Q: How can an antibody grip a surface where acidic side chains, which favor water, sit beside greasy ones that avoid it? That is the problem posed by this site on a KaiB domain-containing protein from Bacteroidota.

The target sequence is: MDDSSDSSSTAKHKFLLFVSGMSVKSGRAIENLRLICDKYLTGNYEIEIIDISRDKEQAVIHQIIAIPTLIKTHPIPERIILGDLSDKEKVLRILNIS

The starting antibody Fv, numbered sequentially along each chain, is: VH: QVQLQESGPGLVKPSETLSLTCTVSGFSVSRASWHWVRQAPGKGLEWLGVIDESGSTTYNTPFTSRLTISVDTSKNQFSLKLSSVTAADTAVYYCARERYGYFSHWGQGTLVTVSS VL: EIVLTQSPDFQSVTPKEKVTITCRASQSVIFKLHWYQQKPDQSPKLLIKHALFLVSGIPSRFSGSGSGTDFTLTINSLEAEDAATYYCQQGFDTPWTFGQGTKLEIK

This is the structural model for those sequences.
Amino acid sequence: MDDSSDSSSTAKHKFLLFVSGMSVKSGRAIENLRLICDKYLTGNYEIEIIDISRDKEQAVIHQIIAIPTLIKTHPIPERIILGDLSDKEKVLRILNIS
Amino acid sequence: QVQLQESGPGLVKPSETLSLTCTVSGFSVSRASWHWVRQAPGKGLEWLGVIDESGSTTYNTPFTSRLTISVDTSKNQFSLKLSSVTAADTAVYYCARERYGYFSHWGQGTLVTVSS
Amino acid sequence: EIVLTQSPDFQSVTPKEKVTITCRASQSVIFKLHWYQQKPDQSPKLLIKHALFLVSGIPSRFSGSGSGTDFTLTINSLEAEDAATYYCQQGFDTPWTFGQGTKLEIK
């Protein structure tokens, strides 16, 4: 089920972050995402963390083939980034965040 | 806007069945997992169980023999039945919508008192 | 069953002060730890999801930190309307569980 389009959310920027357990890369991705969103999208973002080690159906629905994977679902068009989000300039460019 | 509203009798006699219904508006009951949580007066929150999108249920261990959760898609509702109640089942009962392991929406809660 | 232990059980706090509430899980819940506020005669209200992420519409004075077994909810500058009971909740394994609650009162 894709909850990123839930009508109850009013945040402009919506993200799904796919991780696998407590891996170092997963932890890095989560913290880097929080820092980027807090700095550049303050108060106007919604994030869901999806652990595919415990919810494999979501990986299939979103066609996830690598972890960690970030999908920005809103605003359209969707943007996808693989990896731990450590290169902030690349992340901002790919997500079209200025 | 998603809203949840519990309904049912506020007083139930010991040994009888507590029956509550949660009416969902603004969202299809078939598209989420739905939970029941209760809170005895002056106490903390206790998870009772869940029904998922496939209709599969999972109940907290003390309730496995007494608890039934079901969905009525035609009325956009889900329900709780708790059999053989005692005074220990007196609580505020909440229905809740799950997203990814947290409860995004809660009903207002309804107090059920078990008393003779 | 995963036991969540909150600390403190109760705290009386002066407005504008920083408040921290901890939640310890008996085993790792990864990031599946969520925080709720409950005022008298109200249903719980979600504040923080996935340990770290502030829910849209919740004041920025609230923040969460931690992962695995050790988690913290912080209210950076307490307001009068923050008087409430706070609960942590894990959604990692059934049965899902809540901490025992932390009651905050205003001095």

A: Nothing here is measured; every structure and outcome is a prediction. Each variant is compared with the reference, meaning the best design so far.

Q: Does changing light-chain phenylalanine 92 to tyrosine leave binding better or worse?

A: Phe92 rests against target Arg54 and hydrogen-bonds to it through the backbone. Predicted binding is better, and Tyr92 enters the reference. It makes the same contacts, so they don't explain the gain.

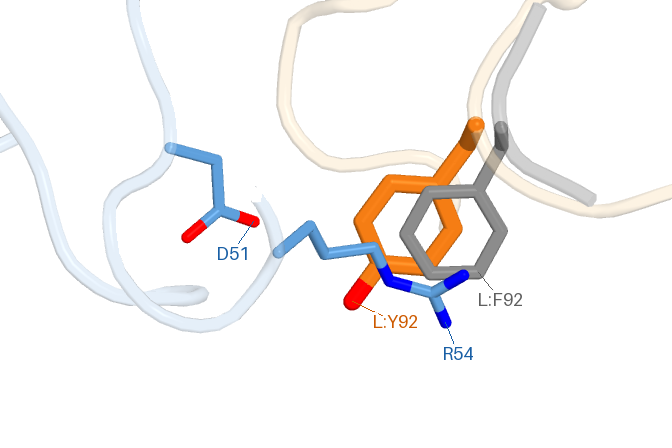
Light-chain phenylalanine 92 (gray) to tyrosine (orange), with target Asp51 and Arg54 in blue. Throughout, dashed lines are the polar contacts of just the one model drawn; the discussion ignores those that don't recur across predictions.

Q: Is a variant with heavy-chain serine 54 to aspartate, heavy-chain glycine 101 to serine and light-chain tyrosine 92 to phenylalanine going to bind worse?

A: Of these, only Tyr92 steadily touches the target, at Arg54. Yes, it is predicted to bind worse. No reliable pose emerges. Undoing the tyrosine may contribute, but the three effects can't be separated.

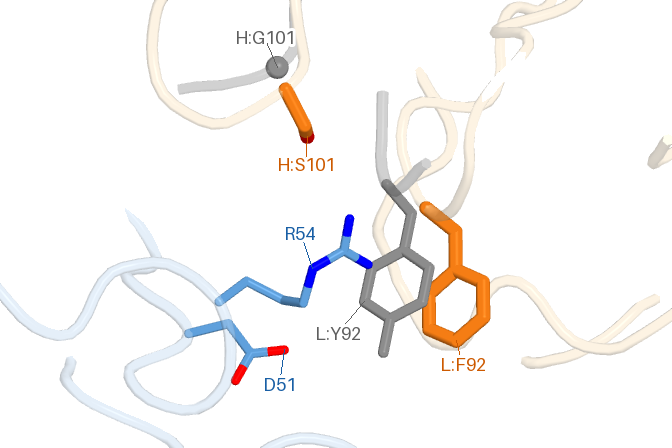
Light-chain tyrosine 92 to phenylalanine and heavy-chain glycine 101 to serine, with target Asp51 and Arg54.

Q: Suppose we change heavy-chain arginine 31 to valine, light-chain histidine 50 to tyrosine and light-chain phenylalanine 53 to arginine. Is binding predicted to drop?

A: Arg31 grazes target Met1. His50 lies against target Glu48 and Ile49, hydrogen-bonding to the former and to the latter's backbone, while Phe53 covers target Ile30, Arg34, Ile47 and Ile49. Yes, it is predicted to drop sharply, and the pose becomes uncertain. Plausibly, arginine is unwelcome among isoleucines and beside another positive charge, and tyrosine cannot reproduce histidine's bonding geometry.

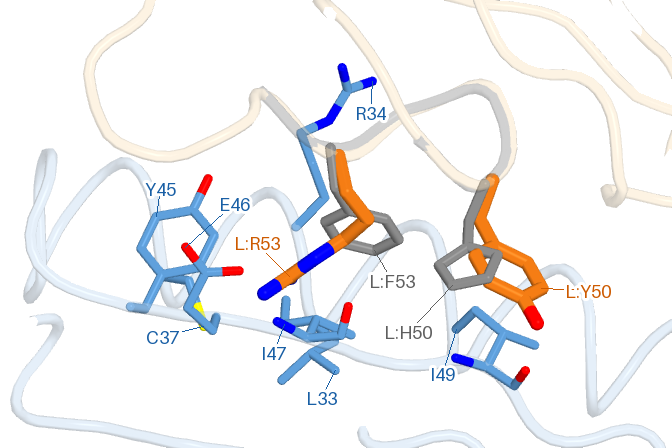
Light-chain phenylalanine 53 to arginine and histidine 50 to tyrosine, laid onto the earlier pose, with target Arg34, Ile47 and Ile49.

Q: How does light-chain phenylalanine 31 to tryptophan alter recognition?

A: Phe31 sits against Gly27 and Ile30 on a target helix. Modelled recognition improves, and Trp31 is kept. It also reaches target Met22, although light-chain Lys32 loses a hydrogen bond to the backbone of target Ile49. The larger ring probably buries more of this nonpolar patch.

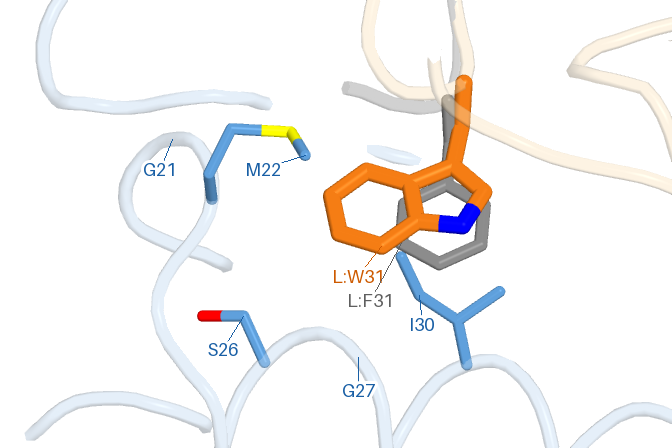
Light-chain phenylalanine 31 to tryptophan, with target Met22, Gly27 and Ile30.

Q: Tell me whether heavy-chain aspartate 52 to glycine, with light-chain isoleucine 30 to glycine and valine 55 to alanine, makes binding better or worse.

A: Only Ile30 has a steady contact, with target Met22. Computed binding is better, so all three carry forward. Gly30 merely brushes that methionine and the others still have no steady partner, leaving the improvement unexplained.

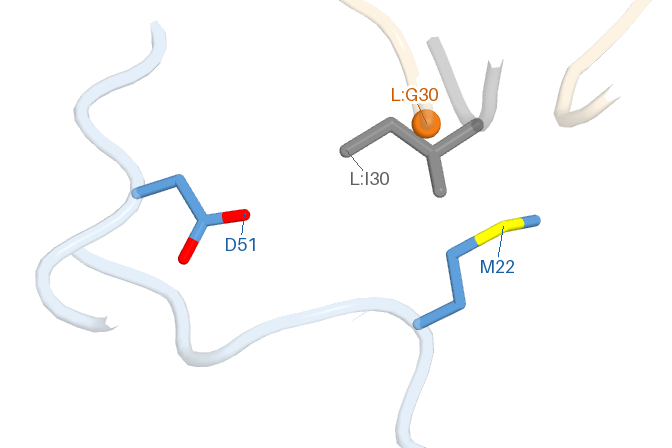
Light-chain isoleucine 30 to glycine, with target Met22 and Asp51.

Q: Will a variant combining heavy-chain serine 104 to aspartate with light-chain lysine 32 to serine and threonine 94 to lysine bind worse?

A: Lys32 skims target Asp51 and Arg54; the others make no lasting contact. No, it is expected to bind better, and it becomes the reference. None of the new residues engages the target steadily, and heavy-chain Arg99 loses its salt bridge to target Glu48, so the contacts offer no clear reason.

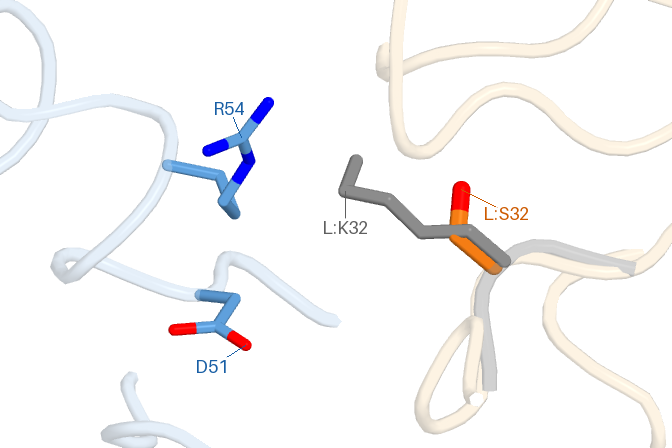
Light-chain lysine 32 to serine, with target Asp51 and Arg54.

Q: Assume we change heavy-chain tyrosine 102 to histidine. Does predicted binding fall?

A: Tyr102 presses against target Glu48 and hydrogen-bonds to it. No, it is predicted to stay about level, and the reference keeps tyrosine. His102 retains the hydrogen bond but not the packing. Meanwhile heavy-chain Tyr100 gains packing with target Leu16, and light-chain Lys49 with target Glu48. Either ring seems an adequate donor to the carboxylate.

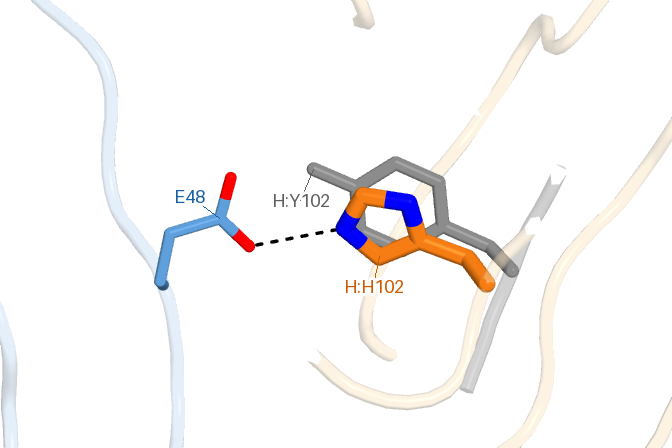
Heavy-chain tyrosine 102 to histidine, with target Glu48.

Q: What does light-chain lysine 49 to histidine do to recognition?

A: This framework lysine forms salt bridges with target Glu46 and Glu48. Predicted recognition worsens. His49 instead hydrogen-bonds to the backbone of target Ile47, and light-chain His50 loses hold of target Glu48, though heavy-chain Arg99 regains its bridge there. Histidine, shorter and mostly neutral, probably cannot serve both acids.

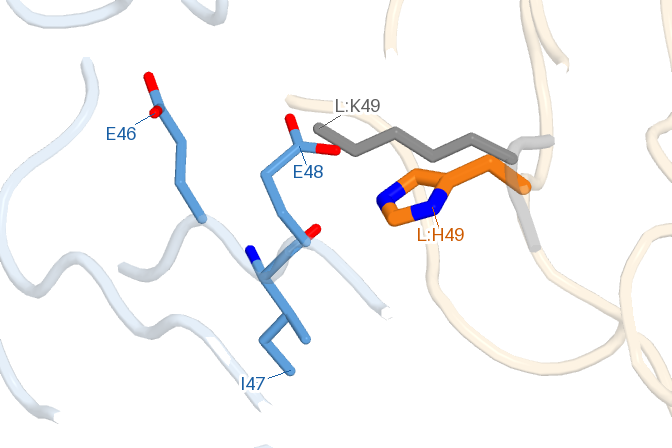
Light-chain lysine 49 to histidine, with target Glu46, Ile47 and Glu48.

Q: Is binding better or worse with heavy-chain aspartate 104 to serine, plus light-chain tryptophan 31 to phenylalanine and serine 32 to lysine?

A: Only Trp31 is in steady contact, with target Met22, Gly27 and Ile30. Binding is predicted to be worse. Phe31 touches the same residues, Lys32 again bonds to the backbone of target Ile49, and heavy-chain Arg99 bridges to target Glu48. Extra polar contacts thus guarantee nothing. The smaller ring may be a cost, but it isn't isolated here.

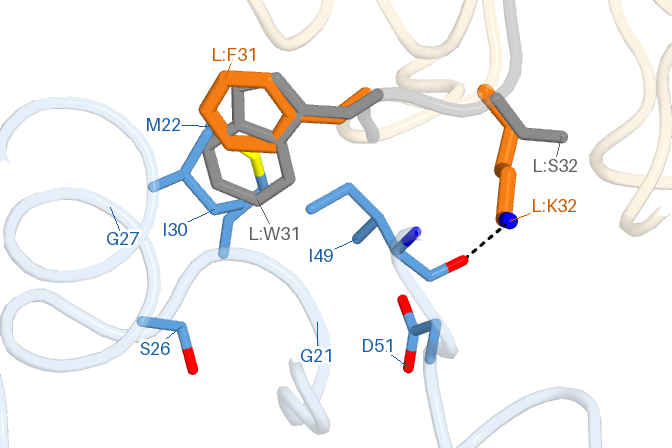
Light-chain tryptophan 31 to phenylalanine and serine 32 to lysine, with target Met22, Gly27, Ile30 and Ile49.

Q: Is the heavy-chain glycine 26 to arginine variant going to bind worse?

A: Gly26 has no steady partner on the target. No, modelled binding is about equal, and the reference stands. Arginine finds no partner either, which probably explains it.

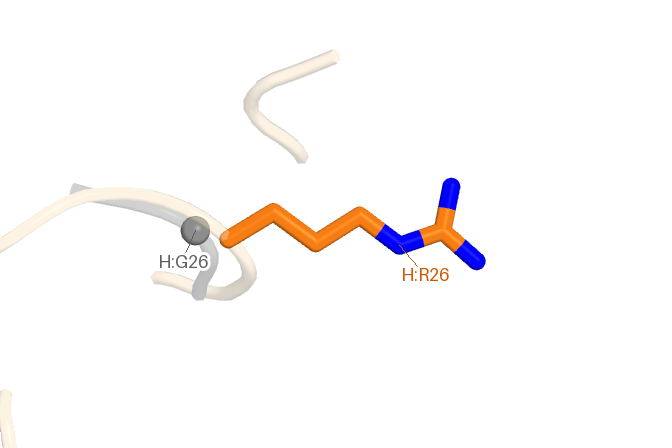
Heavy-chain glycine 26 to arginine, with no target residue near enough to draw.

Q: Take heavy-chain tyrosine 100 to arginine and tyrosine 102 to isoleucine, with light-chain phenylalanine 53 to asparagine. Is binding predicted to drop?

A: Tyr100 lies on target Glu48 and Ile50, Tyr102 bonds to that glutamate, and Phe53 covers target Ile30, Arg34, Ile47 and Ile49. Yes, the predicted drop is large. Arg100 keeps its packing and adds a salt bridge to target Glu48 and a hydrogen bond to target Gln58. But Ile102 disengages, Asn53 touches only target Ile47, and light-chain Lys49 and His50 lose their bonds to target Glu48. The additions apparently cannot repay the lost aromatic packing and polar network.

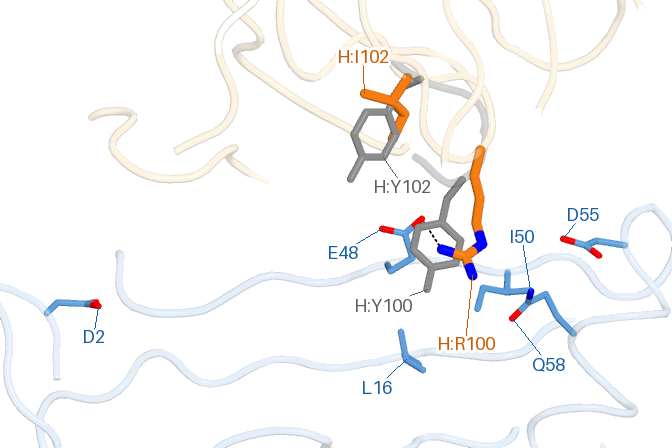
Heavy-chain tyrosine 100 to arginine and tyrosine 102 to isoleucine, with target Glu48, Ile50 and Gln58.

Q: How does heavy-chain arginine 97 to threonine affect recognition?

A: Arg97 pairs with target Asp6 in the starting design but has no lasting contact in the reference. Computed recognition is essentially unchanged, and arginine stays. Threonine also lacks a partner, suggesting that the early salt bridge is dispensable.

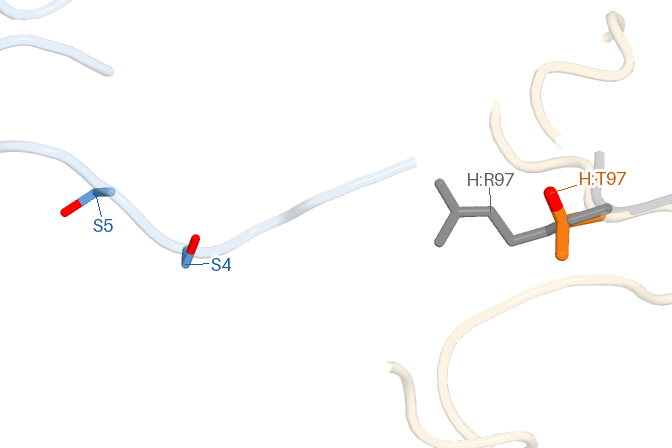
Heavy-chain arginine 97 to threonine, with target Ser4 and Ser5.

Q: Do heavy-chain phenylalanine 27 to threonine and tyrosine 100 to histidine, with light-chain lysine 49 to histidine, leave binding better or worse?

A: Phe27 has no steady contact, Tyr100 rests on target Glu48 and Ile50, and Lys49 bridges target Glu46 and Glu48. The prediction is worse. Thr27 stays unengaged and His100 keeps tyrosine's partners, but His49 again trades its salt bridges for the backbone of target Ile47. Target Glu48 gains heavy-chain Arg99 while losing light-chain His50 and packing from heavy-chain Tyr102. Since His49 is unfavorable alone, it likely contributes.

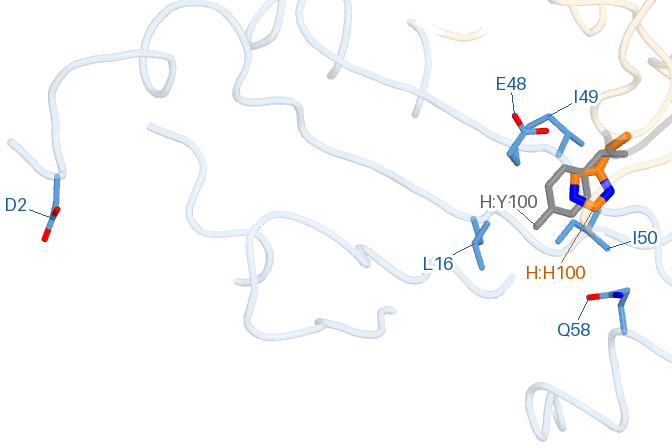
Heavy-chain tyrosine 100 to histidine, with target Leu16, Glu48 and Ile50.

Q: Will the light-chain glycine 30 to serine variant bind worse?

A: Gly30 just grazes target Met22. No, predicted binding is about equal, and glycine remains. Serine brushes target Gly21, Met22 and Asp51, probably too lightly to matter.

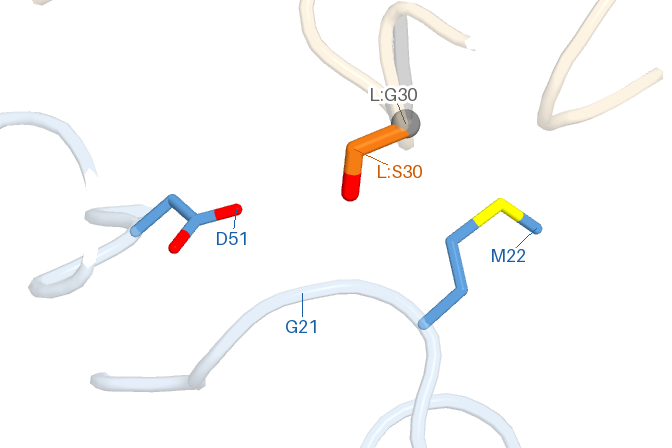
Light-chain glycine 30 to serine, with target Gly21, Met22 and Asp51.

Q: Suppose we change heavy-chain phenylalanine 27 to leucine. Is binding expected to fall?

A: Phe27 doesn't steadily touch the target. No, it is expected to stay roughly level, and the reference holds. Leu27 skims target Asp2 and heavy-chain Arg99 regains its bridge to target Glu48, with no apparent benefit.

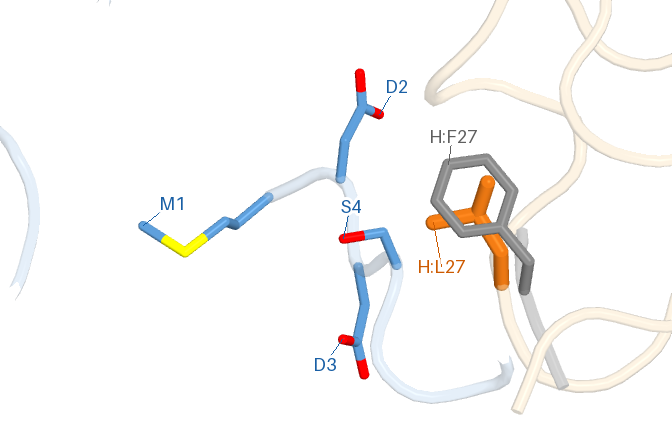
Heavy-chain phenylalanine 27 to leucine, with target Met1, Asp2 and Asp3.

Q: Which design comes out best overall?

A: The one carrying heavy-chain Gly52 and Asp104 with light-chain Gly30, Trp31, Ser32, Ala55, Tyr92 and Lys94. It is predicted to bind far better than the start, with a confidently modelled interface.

Its sequence is: VH: QVQLQESGPGLVKPSETLSLTCTVSGFSVSRASWHWVRQAPGKGLEWLGVIGESGSTTYNTPFTSRLTISVDTSKNQFSLKLSSVTAADTAVYYCARERYGYFDHWGQGTLVTVSS VL: EIVLTQSPDFQSVTPKEKVTITCRASQSVGWSLHWYQQKPDQSPKLLIKHALFLASGIPSRFSGSGSGTDFTLTINSLEAEDAATYYCQQGYDKPWTFGQGTKLEIK

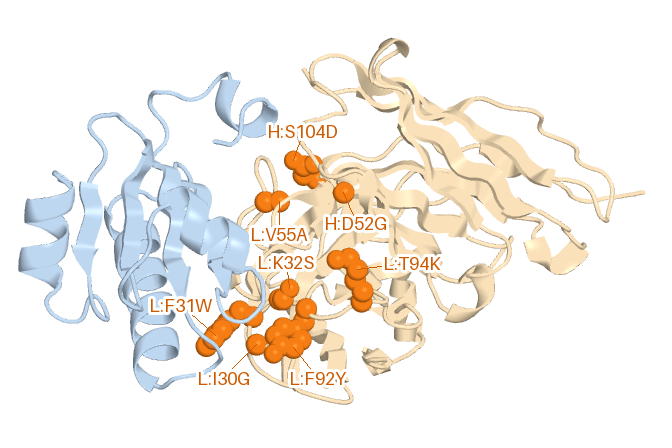
The final complex, with the target pale blue, the antibody pale orange and the substituted side chains as orange spheres.

Q: What does this target want from a binder?

A: The predictions favor positive charge and hydrogen-bond donors along the target's acidic strand: light-chain Lys49 spanning target Glu46 and Glu48, light-chain His50 bonding to target Glu48 and the Ile49 backbone, and tyrosine or histidine at heavy-chain 102. Heavy-chain Tyr100 packs alongside.

They also favor aromatic rings on the nonpolar patches, namely light-chain Trp31 and probably Phe53. Light-chain Tyr92 and Asp93 hold target Arg54, and a small residue suffices at light-chain 30.

They disfavor histidine at light-chain 49, and combinations that put a polar side chain at light-chain 53 while replacing the donors to target Glu48. A salt bridge added elsewhere does not appear to make up for breaking that network.